Antibody variants against a PDZ domain of Drosophila INAD

Target, a PDZ domain of the Drosophila melanogaster inactivation-no-afterpotential D protein: ARTVQVRKEGFLGIMVIYGKHAEVGSGIFISDLREGSNAELAGVKVGDMLLAVNQDVTLESNYDDATGLLKRAEGVVTMILLTLK

Starting antibody Fv, heavy and light chains: VH: QVQLVQSGAEVKKPGASVKVSCKASGYTSTLYGVNWMRQAPGQGLEWMGWIYALLSATTYADKFQGRVTFTLDTSISTAYMELSRLRSDDTAVYYCARDILMSPYDSAFDIWGQGTLVTVSS VL: DVVMTQSPLSLPVTLGQPASISCRSSQSLVNPYGPPALHWYLQKPGQSPQLLIYEVSNRFSGVPDRFSGSGSGTDFTLKISRVEAEDVGVYYCMQATHFPPTFGQGTKLEIK

Co-folded model of the target and the binder:
């Protein structure tokens, strides 16, 4: 797992989906990433599992909760990510 | 420089199928997700659905459920939309587009393909 | 599905004059997770749509500041403070607060 910090400039440039992965089970995963965004430059990768947004753990979040956390976040957004092979 | 380049215009008869391709190109592009819209002649825009490569996640607008299939091949950064059992009111320009990347219930599209005219006539 | 109704459908305007386009939704676009997902696009003649305004009032990158958006609930407005020749085309509002995303029928802006 790793921590990234992304300055939000209007929007983060990240799409997420809820799904099931064979190795880690169900969770929230980065499904798309805007080219050239602060998220891409900070090392966010498509396929990463989202474990936390700022102070909120997302391991058991549903899609609406996770997208709400990302949408409401302001300034520099801290995320904990797990890259899967 | 990120572009979405669509396949050329098609003329089809009622009852046939059409498959439109949408290829991403640009400096660092890998195409992970696509939305599809269409625009009948002289009419407004209509959302058809989206696909994301991760977990083969798809959503189709109810109107097209059962007639449309989206696929996405990330190895060649190309999305496809196949519409079957064509009828004359499927005549439209079909667009692929990239989401600005907010969320599904806050979608907005900043990069659009050039459009593919599909004409359905007997 | 949420019906988006634009007014006027045809908007002839003199160069340099202001223009205003109304967009009304059949359901409230109030969104518990942030501003309404109400967006504006311009489709110039022979081109694909381009994003102008997202989430009611935010100008997309590269959009001139003569474009502004406002509104809440079911009533939204796009304004152009001084129309230029490059502004010709069809303007669409789109809502994405409710599934599925839906577009207005378009407002054709022309220079008279």
């Amino acid at each position: 797992a790793r921590t990234v910090q992304v300055r939000k400039e209007g929007f983060l440039g990240i799409m997420v989906i809820y799904g099931k992965h064979a190795e880690v089970g169900s969770g929230i995963f980065i499904s798309d990433l805007r080219e050239g965004s602060n998220a891409e430059l900070a090392g966010v990768k498509v396929g990463d599992m989202l474990l936390a947004v700022n102070q909120d753990v997302t391991l058991e979040s549903n899609y609406d909760d996770a997208t709400g956390l990302l949408k409401r976040a302001e300034g520099v957004v801290t995320m904990i990510l797990l890259t899967l092979k | 420089q990120v572009q979405l380049v669509q396949s050329g215009a098609e003329v089809k008869k009622p009852g046939a199928s059409v498959k439109v391709s949408c290829k991403a190109s640009g400096y660092t592009s890998t195409l992970y997700g696509v939305n599809w819209m269409r625009q009948a002649p002289g009419q407004g825009l209509e959302w058809m659905g989206w696909i994301y490569a991760l977990l083969s996640a798809t959503t189709y607008a109810d109107k097209f459920q059962g007639r449309v299939t989206f696929t996405l091949d990330t190895s060649i950064s190309t999305a496809y939309m196949e519409l079957s059992r064509l009828r004359s009111d499927d005549t439209a320009v079909y667009y692929c587009a990239r989401d600005i990347l907010m969320s599904p219930y806050d979608s907005a599209f900043d990069i659009w393909g050039q459009g593919t005219l599909v004409t359905v006539s007997s | 599905d949420v019906v988006m109704t634009q007014s006027p459908l045809s908007l002839p305007v003199t160069l340099g004059q202001p223009a205003s386009i109304s967009c009304r939704s059949s359901q409230s676009l109030v969104n518990p997770y942030g501003p309404p997902a109400l967006h504006w696009y311009l489709q110039k003649p022979g081109q694909s749509p381009q994003l102008l305004i997202y989430e009611v009032s935010n100008r997309f990158s590269g959009v001139p500041d003569r474009f502004s958006g406002s509104g809440s609930g079911t009533d939204f407005t796009l304004k152009i403070s001084r129309v230029e020749a490059e502004d010709v085309g069809v303007y669409y509002c789109m809502q994405a607060t409710h599934f599925p995303p839906t577009f207005g029928q378009g407002t054709k802006l022309e220079i008279k």

In the starting model, heavy Y52, L54 and L55 cover a strand surface that includes target M15, I17 and F29. Heavy CDR3 reaches target F11 and Y63, and light Y33 lies against a helix. Salt bridges join heavy R98 to target D32, heavy D110 to target R34, and both heavy D106 and light E55 to target K71.

All structures and binding effects here come from computer models, not measurements. Numbering runs sequentially along each chain, and antibody residues are marked heavy or light. Each mutant is made from and compared with the reference, the best design so far.

What does heavy M102→Y do, replacing a CDR3 methionine that rests on target F11? Predicted affinity decreases, and the start remains the reference. The mutant has no reliable pose, so its contacts cannot explain the loss.

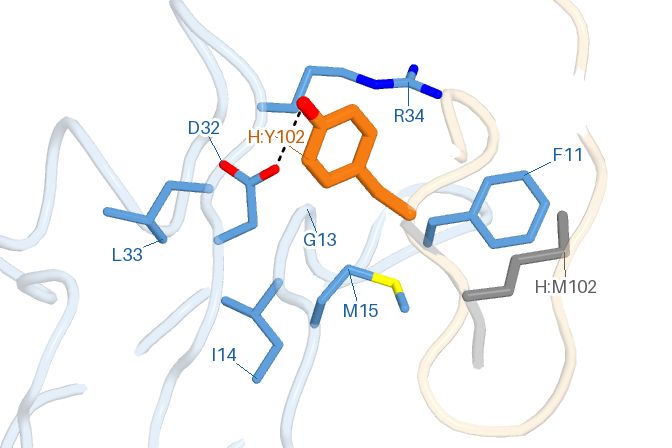
Heavy M102→Y near target F11, M15 and R34, with the old side chain gray, the new one orange and target residues blue. These views use one predicted model apiece and draw its polar contacts as dashes; the text goes by what most predictions agree on, which may be fewer bonds.

How does heavy T28→N fare, at a CDR1 position that only grazes target E35? It comes out far behind in the prediction. The model cannot place the antibody with confidence, and so faint an original contact offers little explanation.

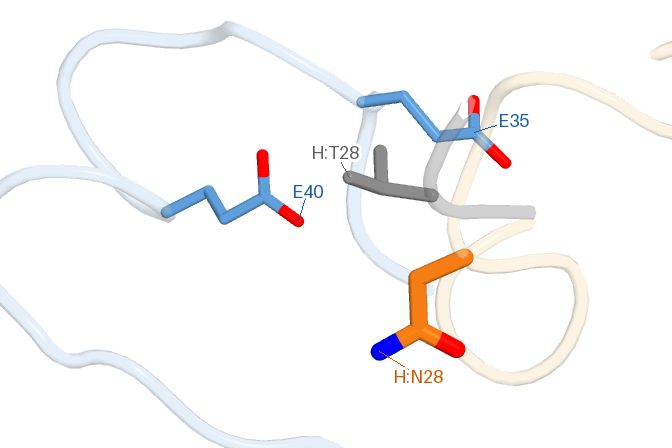
Heavy T28→N, overlaid on the earlier pose, beside target E35 and E40.

In CDR2, heavy Y52 lies against target M15, S31 and D32, while heavy D110 in CDR3 pairs with target R34. What follows from heavy Y52→N/D110→Q? The modelled interface deteriorates sharply, leaving no dependable pose. Losing the aromatic surface, the negative charge or both could be responsible.

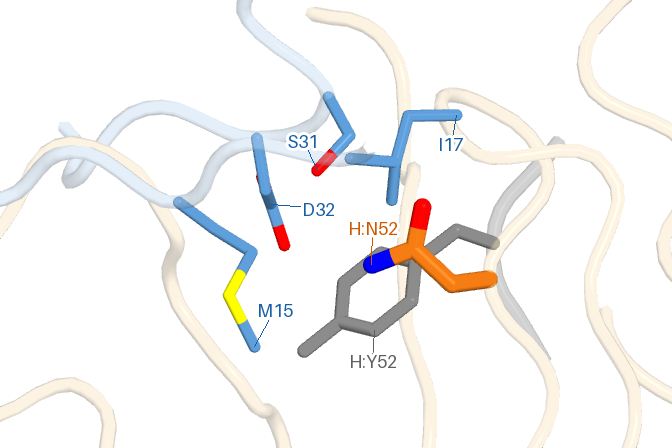
Heavy Y52→N, overlaid on the earlier pose, with target M15, I17, S31 and D32.

What if heavy D110→E lengthens the acid that pairs with target R34? Predicted affinity increases, and this mutant becomes the reference. The salt bridge persists, and new hydrogen bonds link heavy R98 to the target L33 backbone and the heavy I100 backbone to target R34. Light Y33 gains contact with target K71, while heavy L101 stops packing against target I14. The extra methylene may preserve the charge pair while letting the loop settle more favorably.

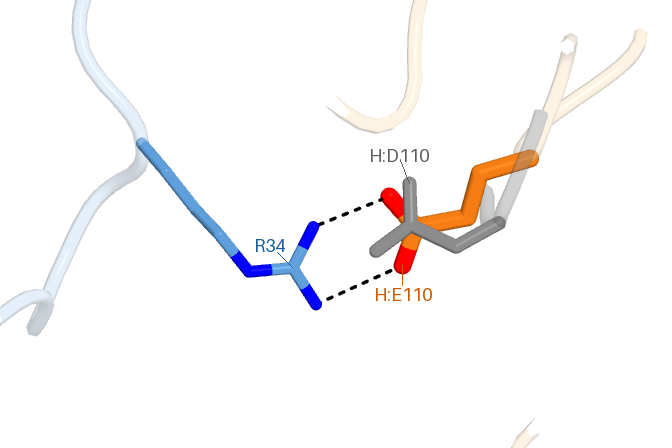
Heavy D110→E beside target R34.

Heavy R98, at the base of CDR3, now holds both target D32 and the target L33 backbone. What is the effect of heavy R98→H? It is predicted to diminish binding greatly. No clear pose emerges; histidine, shorter and mostly uncharged, probably cannot reproduce arginine's interactions.

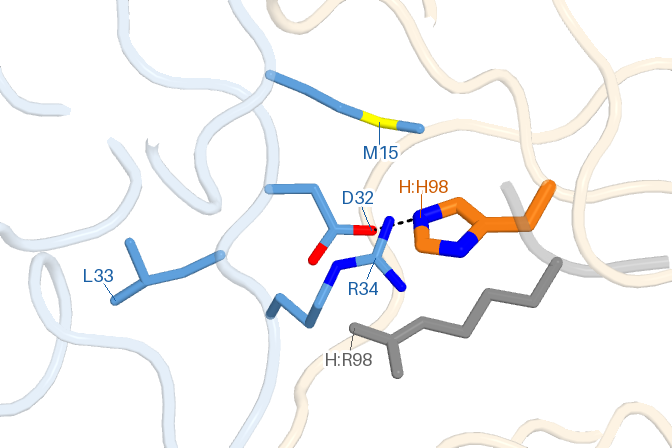
Heavy R98→H with target M15, D32, L33 and R34.

Heavy L101 touches target G13, M15, D32, L33 and R34, and forms main-chain hydrogen bonds with target G13 and I14. How does heavy L101→R compare? Predicted affinity decreases steeply, and the pose is uncertain. A long, positive side chain may crowd this spot or be repelled by target R34.

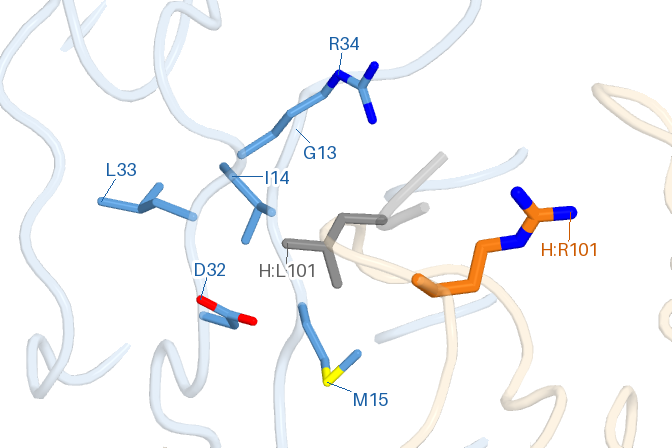
Heavy L101→R among target G13, I14, M15, D32, L33 and R34.

What happens with heavy Y32→W/R98→H, which alters both the CDR1 tyrosine lying on target D32 and V46 and the arginine bonded to target D32 and L33? The pair is predicted to be severely damaging, with no trustworthy pose. Since the histidine alone already does badly, tryptophan's own effect is unknown.

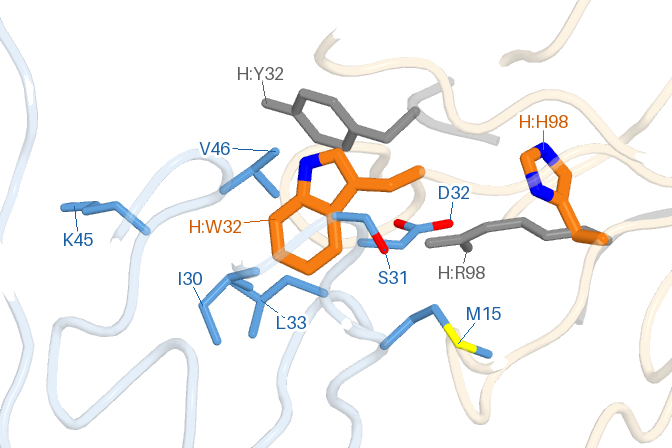
Heavy Y32→W/R98→H, overlaid on the earlier pose, near target D32, L33 and V46.

And heavy R98→V, which puts a small hydrophobic residue in place of that same partner of target D32 and L33? This too falls far behind in the prediction and cannot be placed reliably. Valine's side chain offers neither charge nor hydrogen bonds, and together with histidine it suggests that arginine's reach and charge matter here.

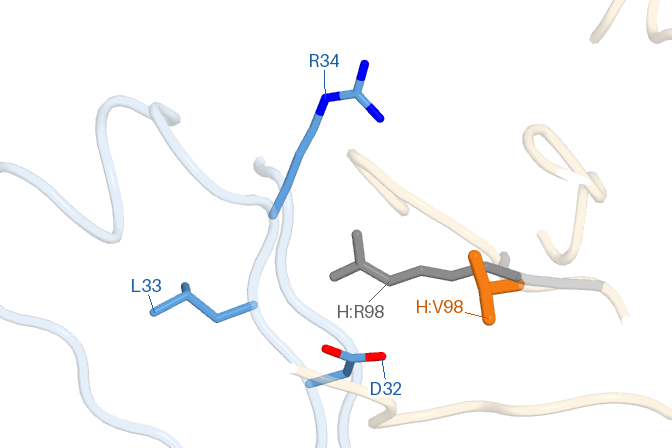
Heavy R98→V, overlaid on the earlier pose, with target D32, L33 and R34.

Heavy L54 nestles against target I17, F29, S31 and G47, while heavy S103 only brushes target I14, M15 and K71. What comes of enlarging both with heavy L54→W/S103→Y? The modelled interface deteriorates greatly, and no convincing pose remains. Either ring might be too bulky, but their effects cannot be separated.

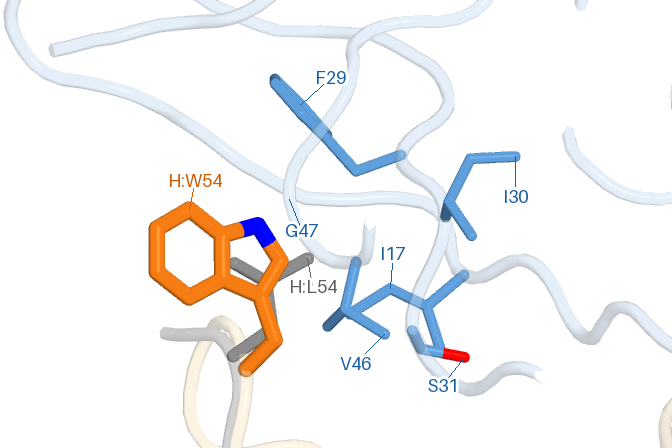
Heavy L54→W near target I17, F29, S31 and G47.

What does the single change heavy L54→F do on that patch around target I17 and F29? It is predicted to be tolerated, with about the same affinity, so the reference keeps leucine. Phenylalanine retains target F29 and G47 but gives up target I17 and S31, and heavy L101 loses its main-chain bond to target I14. The patch apparently accepts another hydrophobic shape without rewarding the added size.

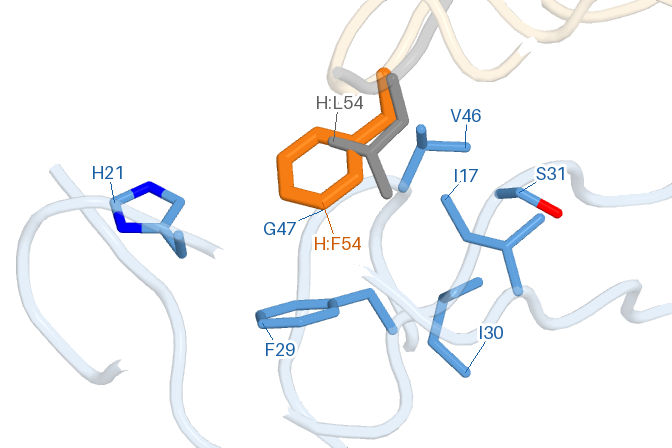
Heavy L54→F with target I17, H21, F29, S31 and G47.

Heavy I100 hydrogen-bonds to target R34 through its backbone. How does an acid fare there, in heavy I100→E? Predicted affinity decreases. That bond survives, but the glutamate forms no salt bridge, and neighboring heavy L101 loses its main-chain bonds to both target G13 and I14. The charge may disturb the loop without earning anything in return.

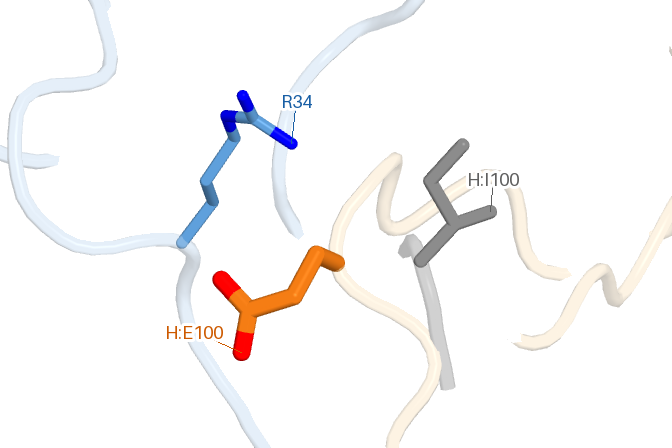
Heavy I100→E beside target R34.

What about heavy L55→Q/light Y33→F, where the leucine covers target I17 and G19 and the tyrosine lies along target G68, K71 and R72? The combination is predicted to diminish binding strongly and yields no settled pose. Added polarity on the hydrophobic strand could be the cause, as could the missing tyrosine hydroxyl.

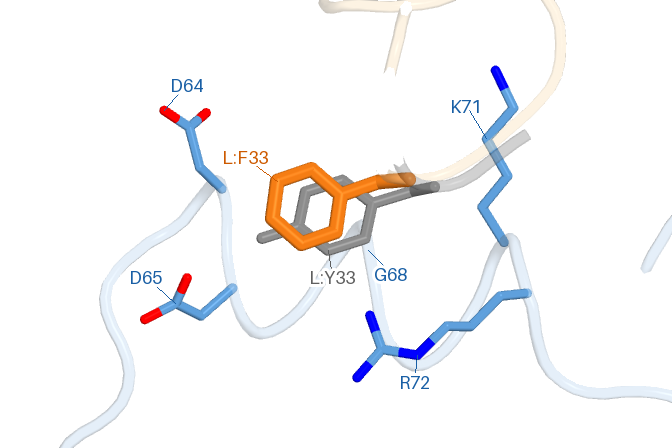
Light Y33→F, overlaid on the earlier pose, with target D64, D65, G68, K71 and R72.

Within CDR3, heavy D99 touches target M15 and heavy M102 touches target F11. Where does heavy D99→G/M102→Y land? It comes out ahead in the prediction, and both changes join heavy E110 in the reference. The tyrosine rests on target F11, while the glycine has no lasting contact. Heavy L101 loses its packing and main-chain bond with target G13, and heavy Y52 leaves target S31.

These contacts do not explain the gain. Glycine may let the loop accommodate a tyrosine that was unfavorable alone, but that earlier mutant also lacked heavy E110, so no single change can take the credit.

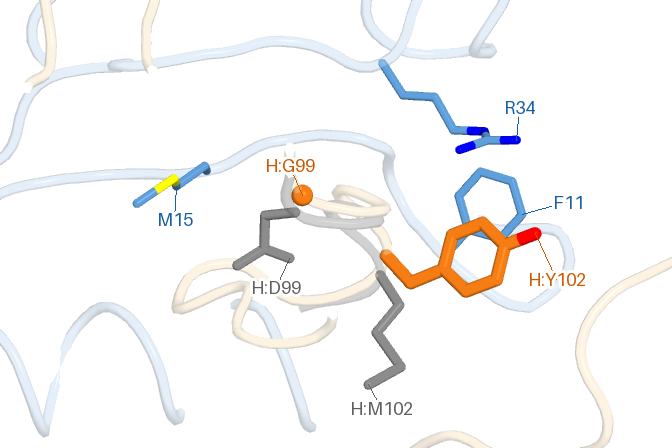
Heavy D99→G/M102→Y with target F11, M15 and R34.

What results when heavy Y32→T removes the ring lying over target D32 and V46? Predicted affinity decreases sharply. Threonine still touches target V46 and makes a hydrogen bond to target D32, which suggests that a new polar bond cannot make up for the tyrosine's broad packing surface.

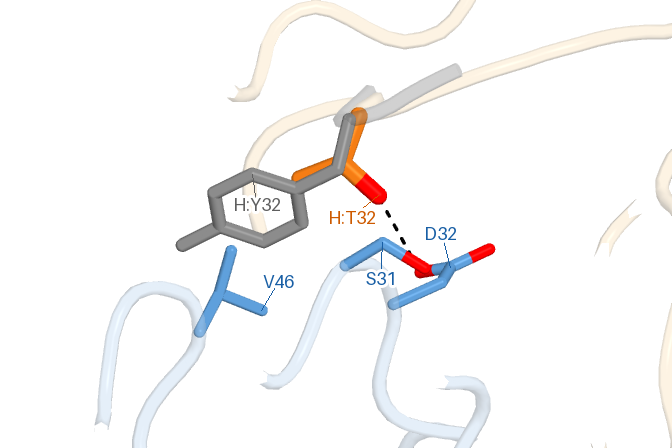
Heavy Y32→T beside target S31, D32 and V46.

Heavy S29 skims target E35, close to where heavy Y32 meets target D32 and V46. How does heavy S29→D/Y32→D perform? It is predicted to be highly damaging, and its pose is unresolved. The new acids may be repelled by target D32 and E35, although losing the ring might be enough by itself.

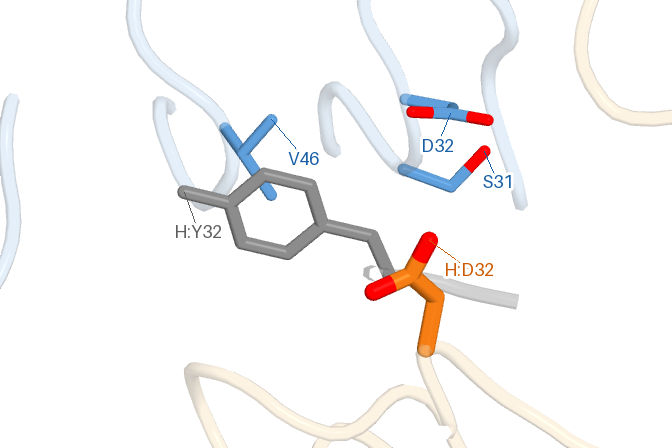
Heavy Y32→D near target S31, D32 and V46.

Light E55, in CDR2, makes only marginal contact with target K71 in the current reference. What does light E55→G do? The modelled interface deteriorates severely, with no reliable placement. That slight contact does not account for so large a loss; longer-range attraction to the lysine, or support for the loop's shape, may be involved.

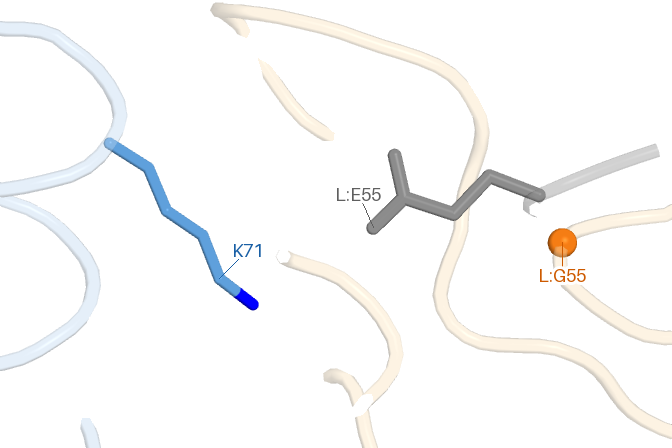
Light E55→G beside target K71.

Heavy L101 by now only brushes target F11, I14 and M15. What happens when heavy L101→G removes its side chain? The change is predicted to boost binding and enters the reference. Glycine keeps the same faint contacts, while adjacent heavy Y102 gains packing against target I14. Less bulk or a freer backbone probably lets the tyrosine sit closer.

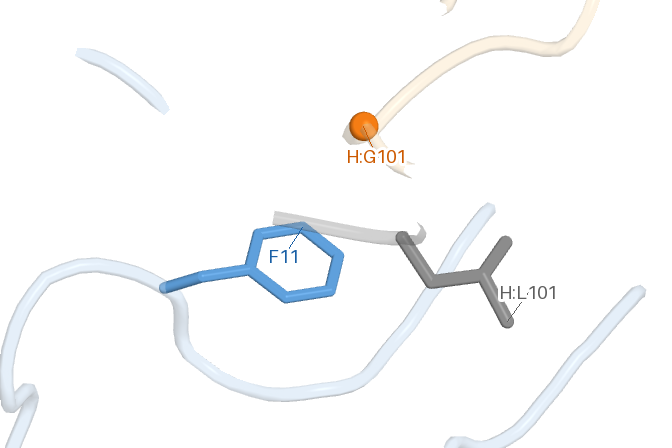
Heavy L101→G near target F11, with the earlier antibody overlaid on the new pose.

The best design overall carries heavy D99→G/L101→G/M102→Y/D110→E and comes out far ahead of the start in the prediction: VH: QVQLVQSGAEVKKPGASVKVSCKASGYTSTLYGVNWMRQAPGQGLEWMGWIYALLSATTYADKFQGRVTFTLDTSISTAYMELSRLRSDDTAVYYCARGIGYSPYDSAFEIWGQGTLVTVSS VL: DVVMTQSPLSLPVTLGQPASISCRSSQSLVNPYGPPALHWYLQKPGQSPQLLIYEVSNRFSGVPDRFSGSGSGTDFTLKISRVEAEDVGVYYCMQATHFPPTFGQGTKLEIK

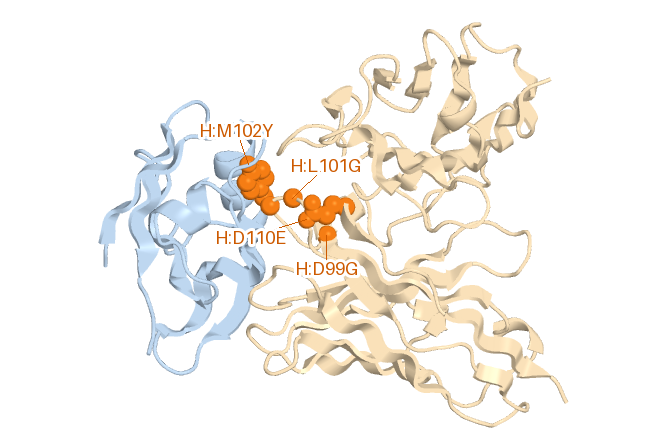
The whole final complex, with the target pale blue, the antibody pale orange and side chains that differ from the start as orange spheres.

In this confidently modelled interface, heavy Y102 packs against target F11, L12, I14, L70 and K71. It also hydrogen-bonds to the target L12 backbone and pairs its own main chain with that of target V16. Heavy S103 and Y105 meet target Y63, heavy P104 covers target M15 and I17, and light Y33 lies against target D64 and D65. The predictions favor tyrosine at heavy 102 in the company of glycines at heavy 99 and 101, which probably give it room and flexibility.

Around that loop, they favor matched charges: arginine at heavy 98 for target D32, glutamate over aspartate at heavy 110 for target R34, and a retained acid at light 55. Heavy D106 pairs with target K71, though it is never varied. They also favor tyrosine at heavy 32 and threonine at heavy 28, which hydrogen-bonds to target E35 in the final model. The patch at target I17 and F29 takes leucine or phenylalanine at heavy 54, alongside heavy L55.

The predictions argue against replacing heavy R98 with a shorter neutral residue, shrinking heavy Y32, stripping light E55 of its side chain, or placing glutamate at heavy 100 or arginine at heavy 101. What they favor overall is hydrophobic cover on the strands, well-placed salt bridges, and a heavy CDR3 free enough to seat its tyrosine.